# Mutating a minibinder against an allophanate hydrolase domain

A phenylalanine sits on one of this target's strands, its aromatic ring near a tyrosine, a short hydrophobic loop and helices bearing polar and charged side chains. The target is an allophanate hydrolase C-terminal domain-containing protein from Pseudomonadota, possibly just one domain of it.

Target sequence: MIISNHSSAQIMQIAVVGAHLAGMPLHYQLTDRGCHFIKACKTASSYRLYALANTNPSKPGLVRVSEAGVAIDLEVYEMPIIEVGSFLNLIGHPLGLGSVELDDGAWVKGFICEPQAIISGVDISQFGGWRPYVRGLG

Starting minibinder, 79 residues: MFDNPPRNVRTTLEIIARFPTKEHQIETLEFFLANLEWMRRELEKSGQSEAEKARIRAQIAAFKVEVRRRIAALKRQLQ

Here is the predicted structure of the unmutated complex.
């Protein structure tokens, strides 16, 4: 048995926390790329979530913290590797893809936020996720 | 200027159907309706031709019908 510590040469997992969640404005960027849904779960209790200023559509920023973190709702998808480059090109400052710890201790690639962006953002971690926050707005 | 509307809603409906409760499914679908309406408003503000706007507007309207039908079915199952 050969066990690889690399992802499959053809797919990788990506965790989304905001505009790419099912039903959100950018979810089609996943479905148009042949992504498959894996699960809805939470981050480890080491995160804060911020509503970012000046985004359209509205987007959150996920930030890992050393204290006062909470678990944040997310969804995990598999994306074909060939699609990752074009997907990454759609992601603009202050967001990027980094490593995110899930509530089961696994690490997956997912949306993270430049720390500077939280200065103008609103801490929305009390809502536990983007969907509950947006629901409360309207 | 923004992305085109989704090419189909069926994949998103299939994903939402895997959520653990009907209440969660309904809430997500209702947000999806609000997003489709947001997309319609962004379309009207865009620089696309009137012919393209008419085509996409009709597409969004058809998607809303599909989503509303799903919500109604789930709500009946909860009564």
């Amino acid at each position: 048995m050969i066990i690889s510590n690399h992802s499959s040469a053809q797919i990788m997992q990506i965790a989304v926390v905001g505009a790419h969640l099912a039903g959100m404005p950018l979810h089609y960027q996943l479905t148009d790329r042949g992504c498959h849904f894996i699960k809805a779960c939470k981050t480890a209790s080491s995160y804060r979530l911020y509503a970012l200023a000046n985004t359209n559509p509205s987007k959150p920023g996920l930030v890992r913290v050393s204290e006062a973190g909470v678990a944040i709702d997310l969804e995990v998808y598999e994306m074909p590797i060939i699609e990752v480059g074009s997907f990454l090109n759609l992601i603009g400052h202050p967001l990027g893809l980094g490593s995110v710890e899930l509530d089961d201790g696994a690490w997956v690639k997912g949306f993270i936020c430049e720390p500077q962006a939280i200065i103008s953002g609103v801490d929305i971690s009390q809502f536990g996720g983007w969907r509950p926050y947006v629901r409360g707005l309207g | 200027m923004f992305d085109n509307p989704p090419r189909n809603v069926r994949t998103t409906l299939e994903i939402i159907a895997r959520f653990p409760t009907k209440e969660h499914q309904i809430e997500t679908l209702e947000f999806f309706l609000a997003n489709l309406e947001w997309m319609r408003r962004e379309l009207e503000k865009s620089g696309q031709s009137e012919a393209e706007k008419a085509r996409i507007r009709a597409q969004i309207a058809a998607f809303k019908v599909e989503v509303r039908r799903r919500i109604a079915a789930l709500k009946r199952q909860l009564q």

All structures and binding changes here are a computer model's predictions, not measurements. Mutations are always in the binder, and each variant is made from the running best and compared with it. The starting design has no dependable predicted position on the target.

## Pro20 to Asp and Thr28 to Val

Q: What comes of changing loop residue Pro20 to Asp and, in helix 2, Thr28 to Val?

A: Predicted affinity rises, and this variant becomes the running best. Val28 rests against the target's Ala22 and Arg131, while Asp20 finds no consistent partner. Swapping threonine's hydroxyl for a methyl plausibly suits alanine and the hydrocarbon stem of arginine, though neither mutation is tested alone.

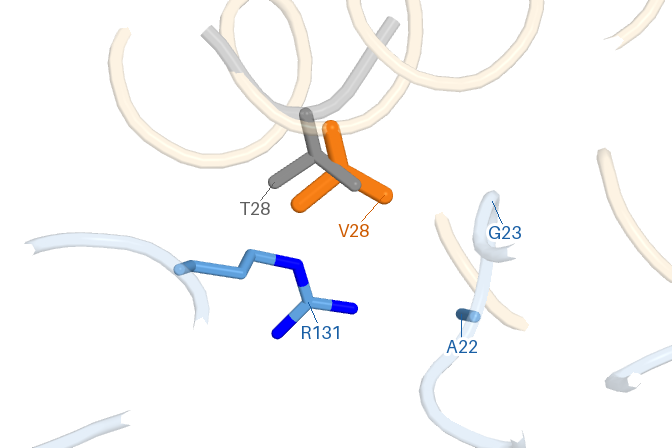
Thr28 to Val beside the target's Ala22, Gly23 and Arg131, with the old side chain gray, the new one orange and target residues blue. In every panel, a dashed line is a polar contact in that particular model; the description keeps to bonds found in a majority of the models.

## Phe19 to Asn, Phe32 to Ser and Asn35 to Phe

Q: How does the binder take Phe19 to Asn in the loop, with Phe32 to Ser and Asn35 to Phe in helix 2?

A: Predicted affinity falls sharply, and the binder's placement becomes uncertain. Phe19 previously lay against the target's Phe37, Phe32 against its Gly23, and Asn35 against its Met24 and Pro25. Small polar groups probably cover these surfaces less well than rings, and the new Phe35 may crowd its neighbors.

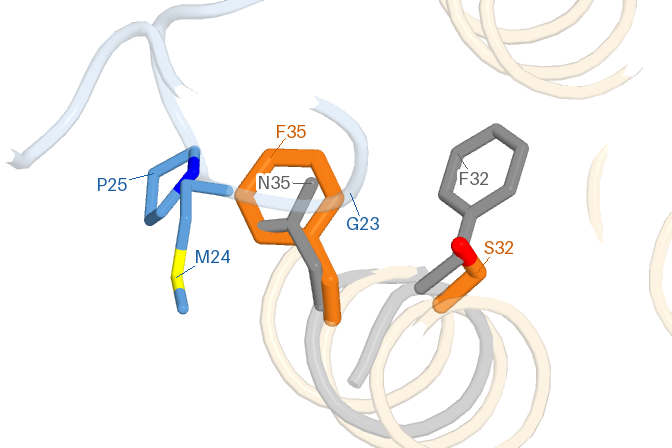
Asn35 to Phe and Phe32 to Ser, overlaid on the earlier design's pose, near the target's Gly23, Met24 and Pro25.

## Arg18 to Gln and Glu42 to Gln

Q: What about Arg18 to Gln in helix 1 and Glu42 to Gln in helix 2?

A: The pair is predicted to be harmless but no help, so the running best stays. Gln18 keeps arginine's contact with the target's Phe37 but drops its hydrogen bond to that residue's backbone. The binder's Phe19 gains contact with the target's Ala22 and Glu75, perhaps compensating. Position 42 has no regular partner either way.

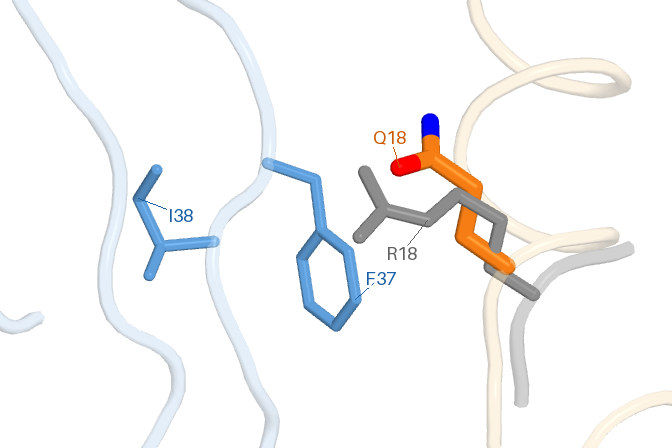
Arg18 to Gln beside the target's Phe37 and Ile38.

## Met1 to Gln and Arg18 to Asn

Q: And Met1 to Gln at the N-terminus, with Arg18 to Asn?

A: This variant comes out behind in the prediction, without a reliable pose. Met1 had no lasting contact to lose, whereas Arg18 touched and hydrogen-bonded to the target's Phe37. Asparagine may be too short to reach a ring that glutamine still touches, although the Met1 mutation could contribute.

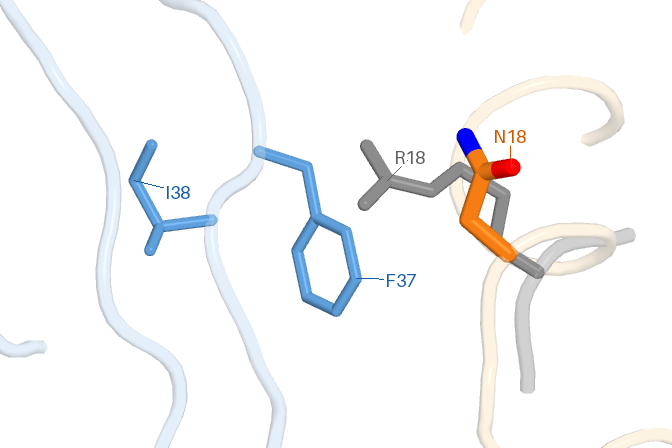
Arg18 to Asn near the target's Phe37 and Ile38.

## Thr11 to Trp

Q: What does Thr11 to Trp do in helix 1?

A: It is predicted to destabilize the complex. Thr11 sits against the target's Thr31, and with tryptophan the model cannot settle the binder in place. The large indole probably needs more room than this spot offers.

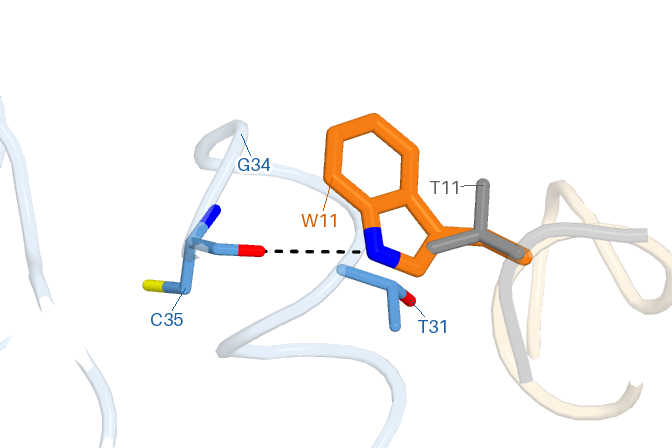
Thr11 to Trp near the target's Thr31, Gly34 and Cys35.

## Arg7 to His and Glu27 to Asp

Q: How do Arg7 to His in helix 1 and Glu27 to Asp in helix 2 fare?

A: They are computed to be strongly unfavorable, leaving the pose unresolved. Arg7 made a salt bridge and a backbone hydrogen bond with the target's Asp32, and Glu27 a salt bridge with its Arg135. Histidine is shorter and mostly neutral, while aspartate keeps the charge with less reach, so either pairing could suffer.

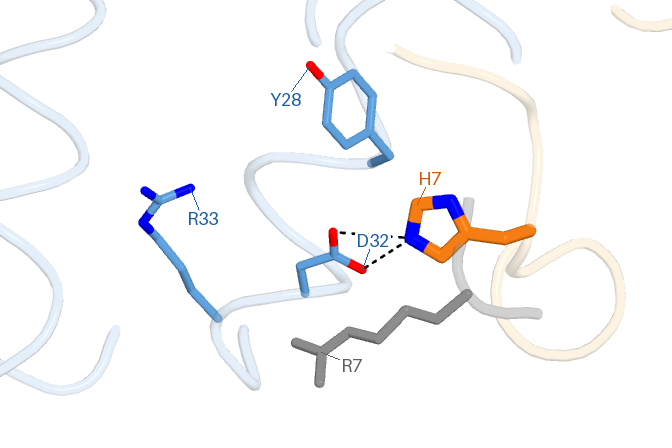
Arg7 to His near the target's Tyr28, Asp32 and Arg33.

## Glu42 to Gln, Glu44 to Pro and Gln48 to Glu

Q: What follows from Glu42 to Gln and Glu44 to Pro in helix 2, plus Gln48 to Glu in the next loop?

A: Predicted affinity falls. None of the original residues holds a regular target contact, and of the replacements only Gln42 grazes the target, at Asn56. The contacts do not explain the loss.

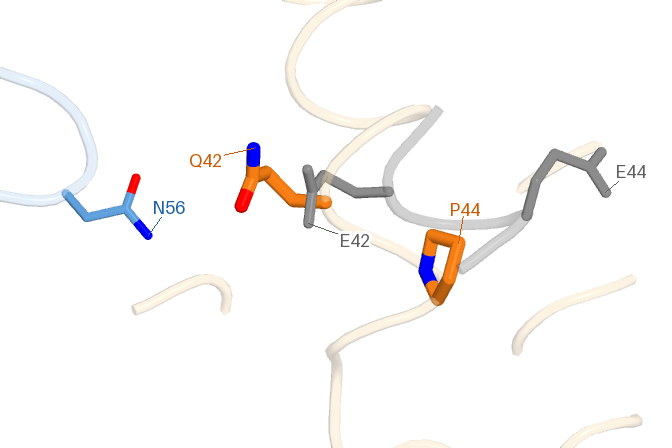
Glu42 to Gln and Glu44 to Pro, with the target's Asn56.

## Phe19 to Tyr and Val28 to Ala

Q: What is the effect of Phe19 to Tyr together with Val28 to Ala?

A: The combination is predicted to be very harmful, and the binding position is no longer clear. Alanine offers less surface than valine to the target's Ala22 and Arg131. Tyrosine keeps a ring for the target's Phe37 but adds a hydroxyl that may be hard to accommodate. Either could be responsible.

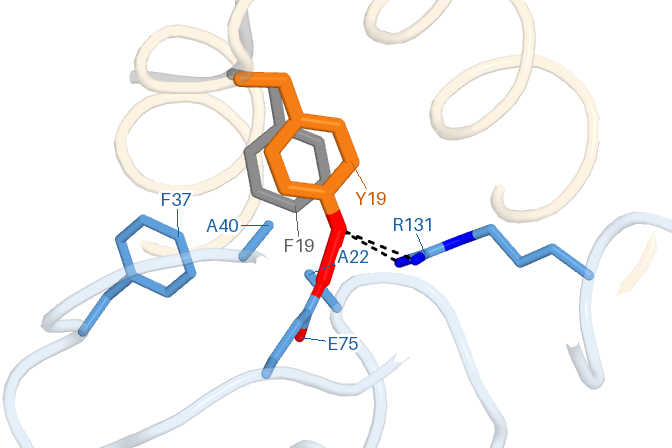
Phe19 to Tyr among the target's Ala22, Phe37, Ala40, Glu75 and Arg131.

## Arg18 to Gln and Glu44 to Pro

Q: What if Arg18 to Gln is paired with Glu44 to Pro?

A: Predicted affinity is about unchanged, and the running best stays. Gln18 again touches the target's Phe37 without the backbone hydrogen bond, and the binder's Phe19 picks up the target's Ala22. Position 44 stays clear of the interface. Since Pro44 and Gln42 each appear in a neutral variant, the earlier loss may stem from Glu48 or the combination.

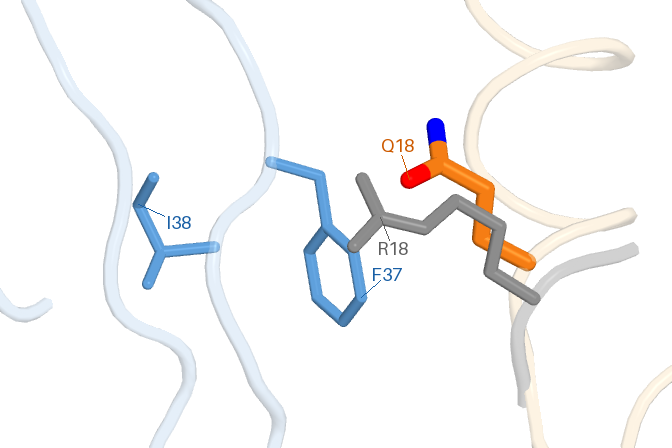
Arg18 to Gln next to the target's Phe37 and Ile38.

## Met1 to Ile and Met39 to Tyr

Q: Where do Met1 to Ile and, in helix 2, Met39 to Tyr leave the design?

A: It comes out behind in the prediction, with its placement in doubt. Met1 had no stable partner, and Met39 only brushed the target's Pro25. A rigid ring may fit there less easily than flexible methionine, but that is thin evidence.

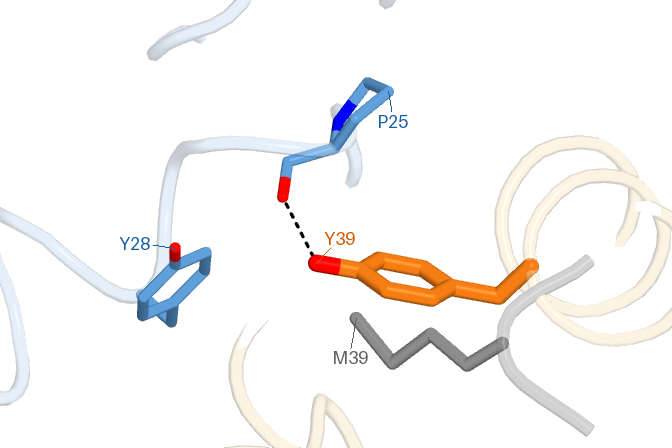
Met39 to Tyr near the target's Pro25 and Tyr28.

## Glu42 to Lys

Q: What happens when Glu42 alone changes to Lys?

A: The charge reversal is computed to be unfavorable, and no dependable pose emerges. Glu42 had no persistent target contact, so no lost interaction explains this. Neutral glutamine was tolerated in one variant, hinting that adding positive charge matters more than removing negative charge.

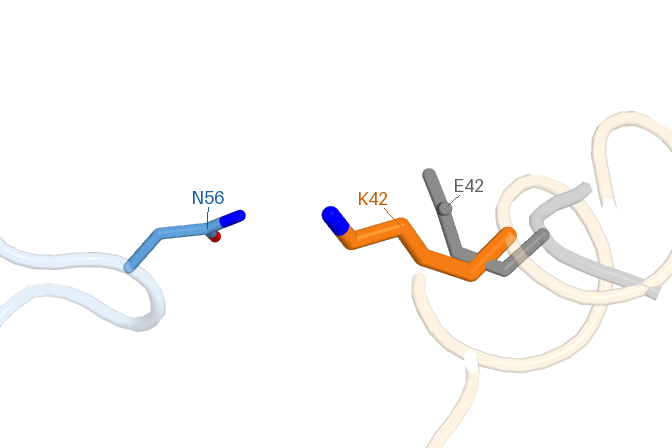
Glu42 to Lys, with the target's Asn56.

## Pro6 to Ala, Arg18 to Gln and Gln25 to Arg

Q: What do Pro6 to Ala and Arg18 to Gln in helix 1 do alongside Gln25 to Arg in helix 2?

A: They are predicted to stabilize the complex, and all three enter the running best. Ala6 gives up proline's contact with the target's Tyr28, Gln18 touches its Phe37 without the hydrogen bond, and position 25 still has no consistent partner. Elsewhere, the binder's Asn8 gains a hydrogen bond to the target's Asp32 as Arg7 stops pressing against that residue, and Phe19 reaches the target's Ala22 and Glu75. Helix 1 may be seated differently, though no single mutation can be credited.

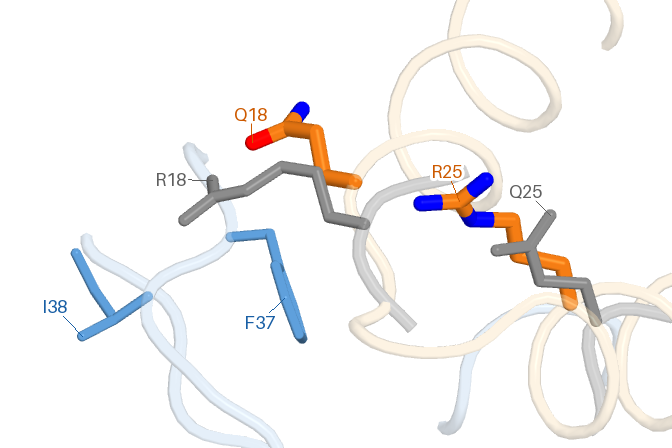
Arg18 to Gln and Gln25 to Arg, with the target's Phe37 and Ile38.

## Pro5 to Phe and Glu52 to Asp

Q: How about Pro5 to Phe in helix 1 and Glu52 to Asp in helix 3?

A: Predicted affinity rises greatly, and both mutations carry forward. Neither position touches the target consistently before or after, so contacts leave the gain unexplained. An effect on the binder's own shape is one possibility.

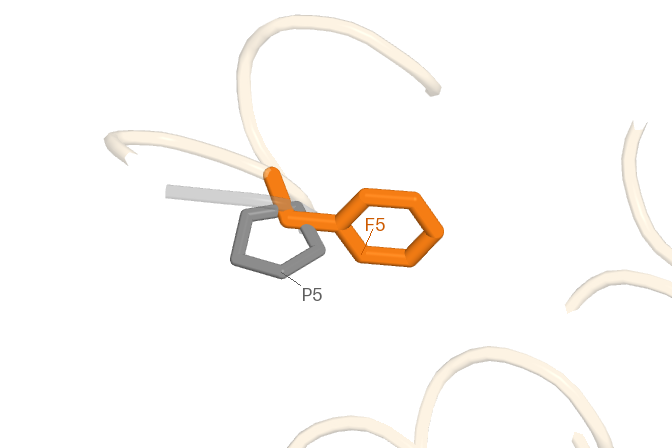
Pro5 to Phe, with no target residue close enough to draw.

## Ile15 to Val and Asn35 to Gly

Q: What results from Ile15 to Val in helix 1 and Asn35 to Gly in helix 2?

A: This variant comes out far behind in the prediction. Val15 retains isoleucine's contacts with the target's Phe37 and Tyr77, but Gly35 loses asparagine's with its Gly23 and Pro25. Glycine also tends to loosen helices, making it the likelier cause, though the smaller valine may contribute.

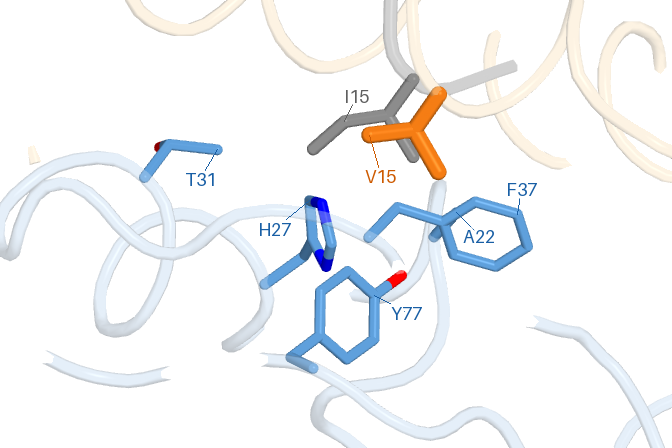
Ile15 to Val among the target's Ala22, His27, Thr31, Phe37 and Tyr77.

## Ile15 to His

Q: What does Ile15 to His do by itself?

A: It is predicted to be helpful and joins the running best. His15 keeps the contacts with the target's Phe37 and Tyr77 while adding hydrogen bonds to its His27 and Cys35 backbone. The binder's Asn8 also gains a bond to the backbone of the target's Asp32. A flat ring with polar nitrogens seems to suit both the aromatic and the polar neighbors.

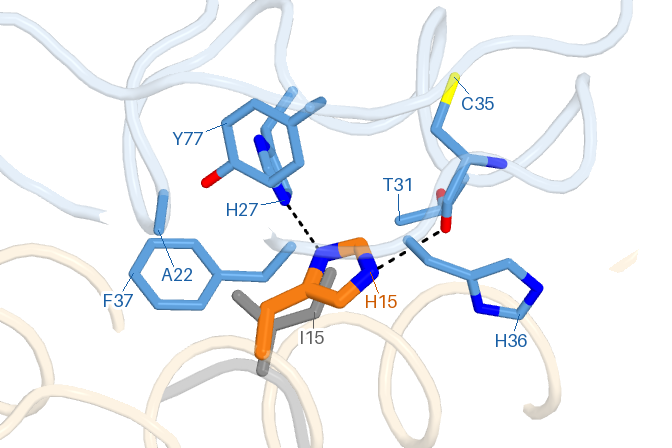
Ile15 to His among the target's Ala22, His27, Thr31, Cys35, His36, Phe37 and Tyr77.

## Asn8 to Gly, Asn35 to Ser and Trp38 to Tyr

Q: How does Asn8 to Gly in helix 1 fare with Asn35 to Ser and Trp38 to Tyr in helix 2?

A: Predicted affinity falls steeply. Asn8 hydrogen-bonded to the target's Thr31 and Asp32, whereas glycine merely skims Thr31. Ser35 trades light contact with the target's Gly23, Met24 and Pro25 for a bond to the Gly23 backbone, and Tyr38, like tryptophan, leans on that proline. Losing Asn8's bonds is the leading suspect.

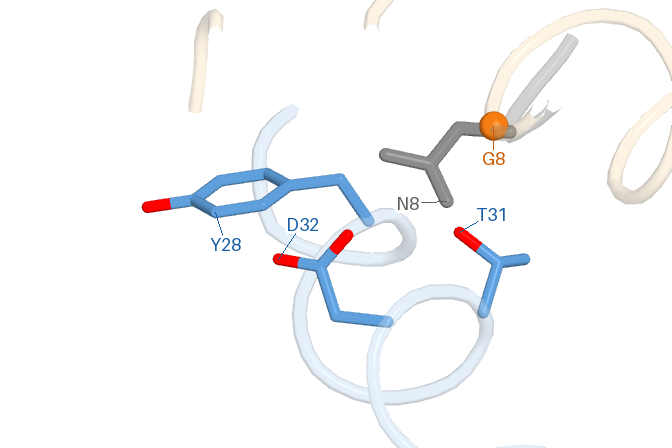
Asn8 to Gly near the target's Tyr28, Thr31 and Asp32.

## Asn8 to Leu

Q: And Asn8 to Leu on its own?

A: The mutation is computed to be highly unfavorable. Leucine touches the target's Tyr28, but the hydrogen bonds to its Thr31 and Asp32 vanish. Leucine is close to asparagine in size, so the polar amide is probably what counts, which also fits the glycine variant.

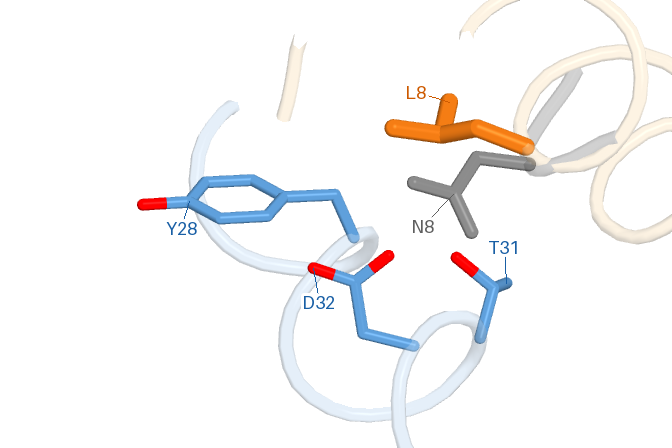
Asn8 to Leu near the target's Tyr28, Thr31 and Asp32.

## What this target wants from a binder

The overall best is the Ile15 to His variant, which also carries Phe5, Ala6, Gln18, Asp20, Arg25, Val28 and Asp52. It comes out far ahead of the start in the prediction, with a confidently modelled interface.

Final sequence: MFDNFARNVRTTLEHIAQFDTKEHRIEVLEFFLANLEWMRRELEKSGQSEADKARIRAQIAAFKVEVRRRIAALKRQLQ

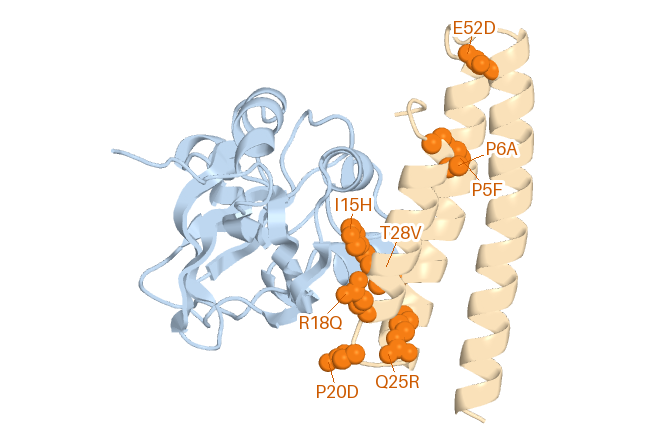
The final complex, with the target pale blue, the binder pale orange and side chains that differ from the start as orange spheres.

Along helix 1, the predictions favor hydrogen bonding: Asn8 for the target's Thr31 and Asp32, and His15 for its His27 and Cys35 backbone, with the ring against its Phe37 and Tyr77. Single mutations support both choices, as they do compact Thr11 over tryptophan. The binder's Gln18 and Phe19 also cover the target's Phe37.

Along helix 2, the modelled interface is mostly hydrophobic, though no mutation isolates these contacts. Val28 meets the target's Ala22 and Arg131, Phe31 its Met24, Arg131, Val134 and Arg135, Phe32 its Gly23, and Trp38 its Pro25. Glu27 supplies a salt bridge to the target's Arg135.

The predictions argue against leucine at binder position 8, tryptophan at 11 and lysine at 42. More tentatively, since these came in combinations, they disfavor shortening residues 27, 28 and 32, putting asparagine at 18 or glycine at 8, and replacing Phe19 or Asn35.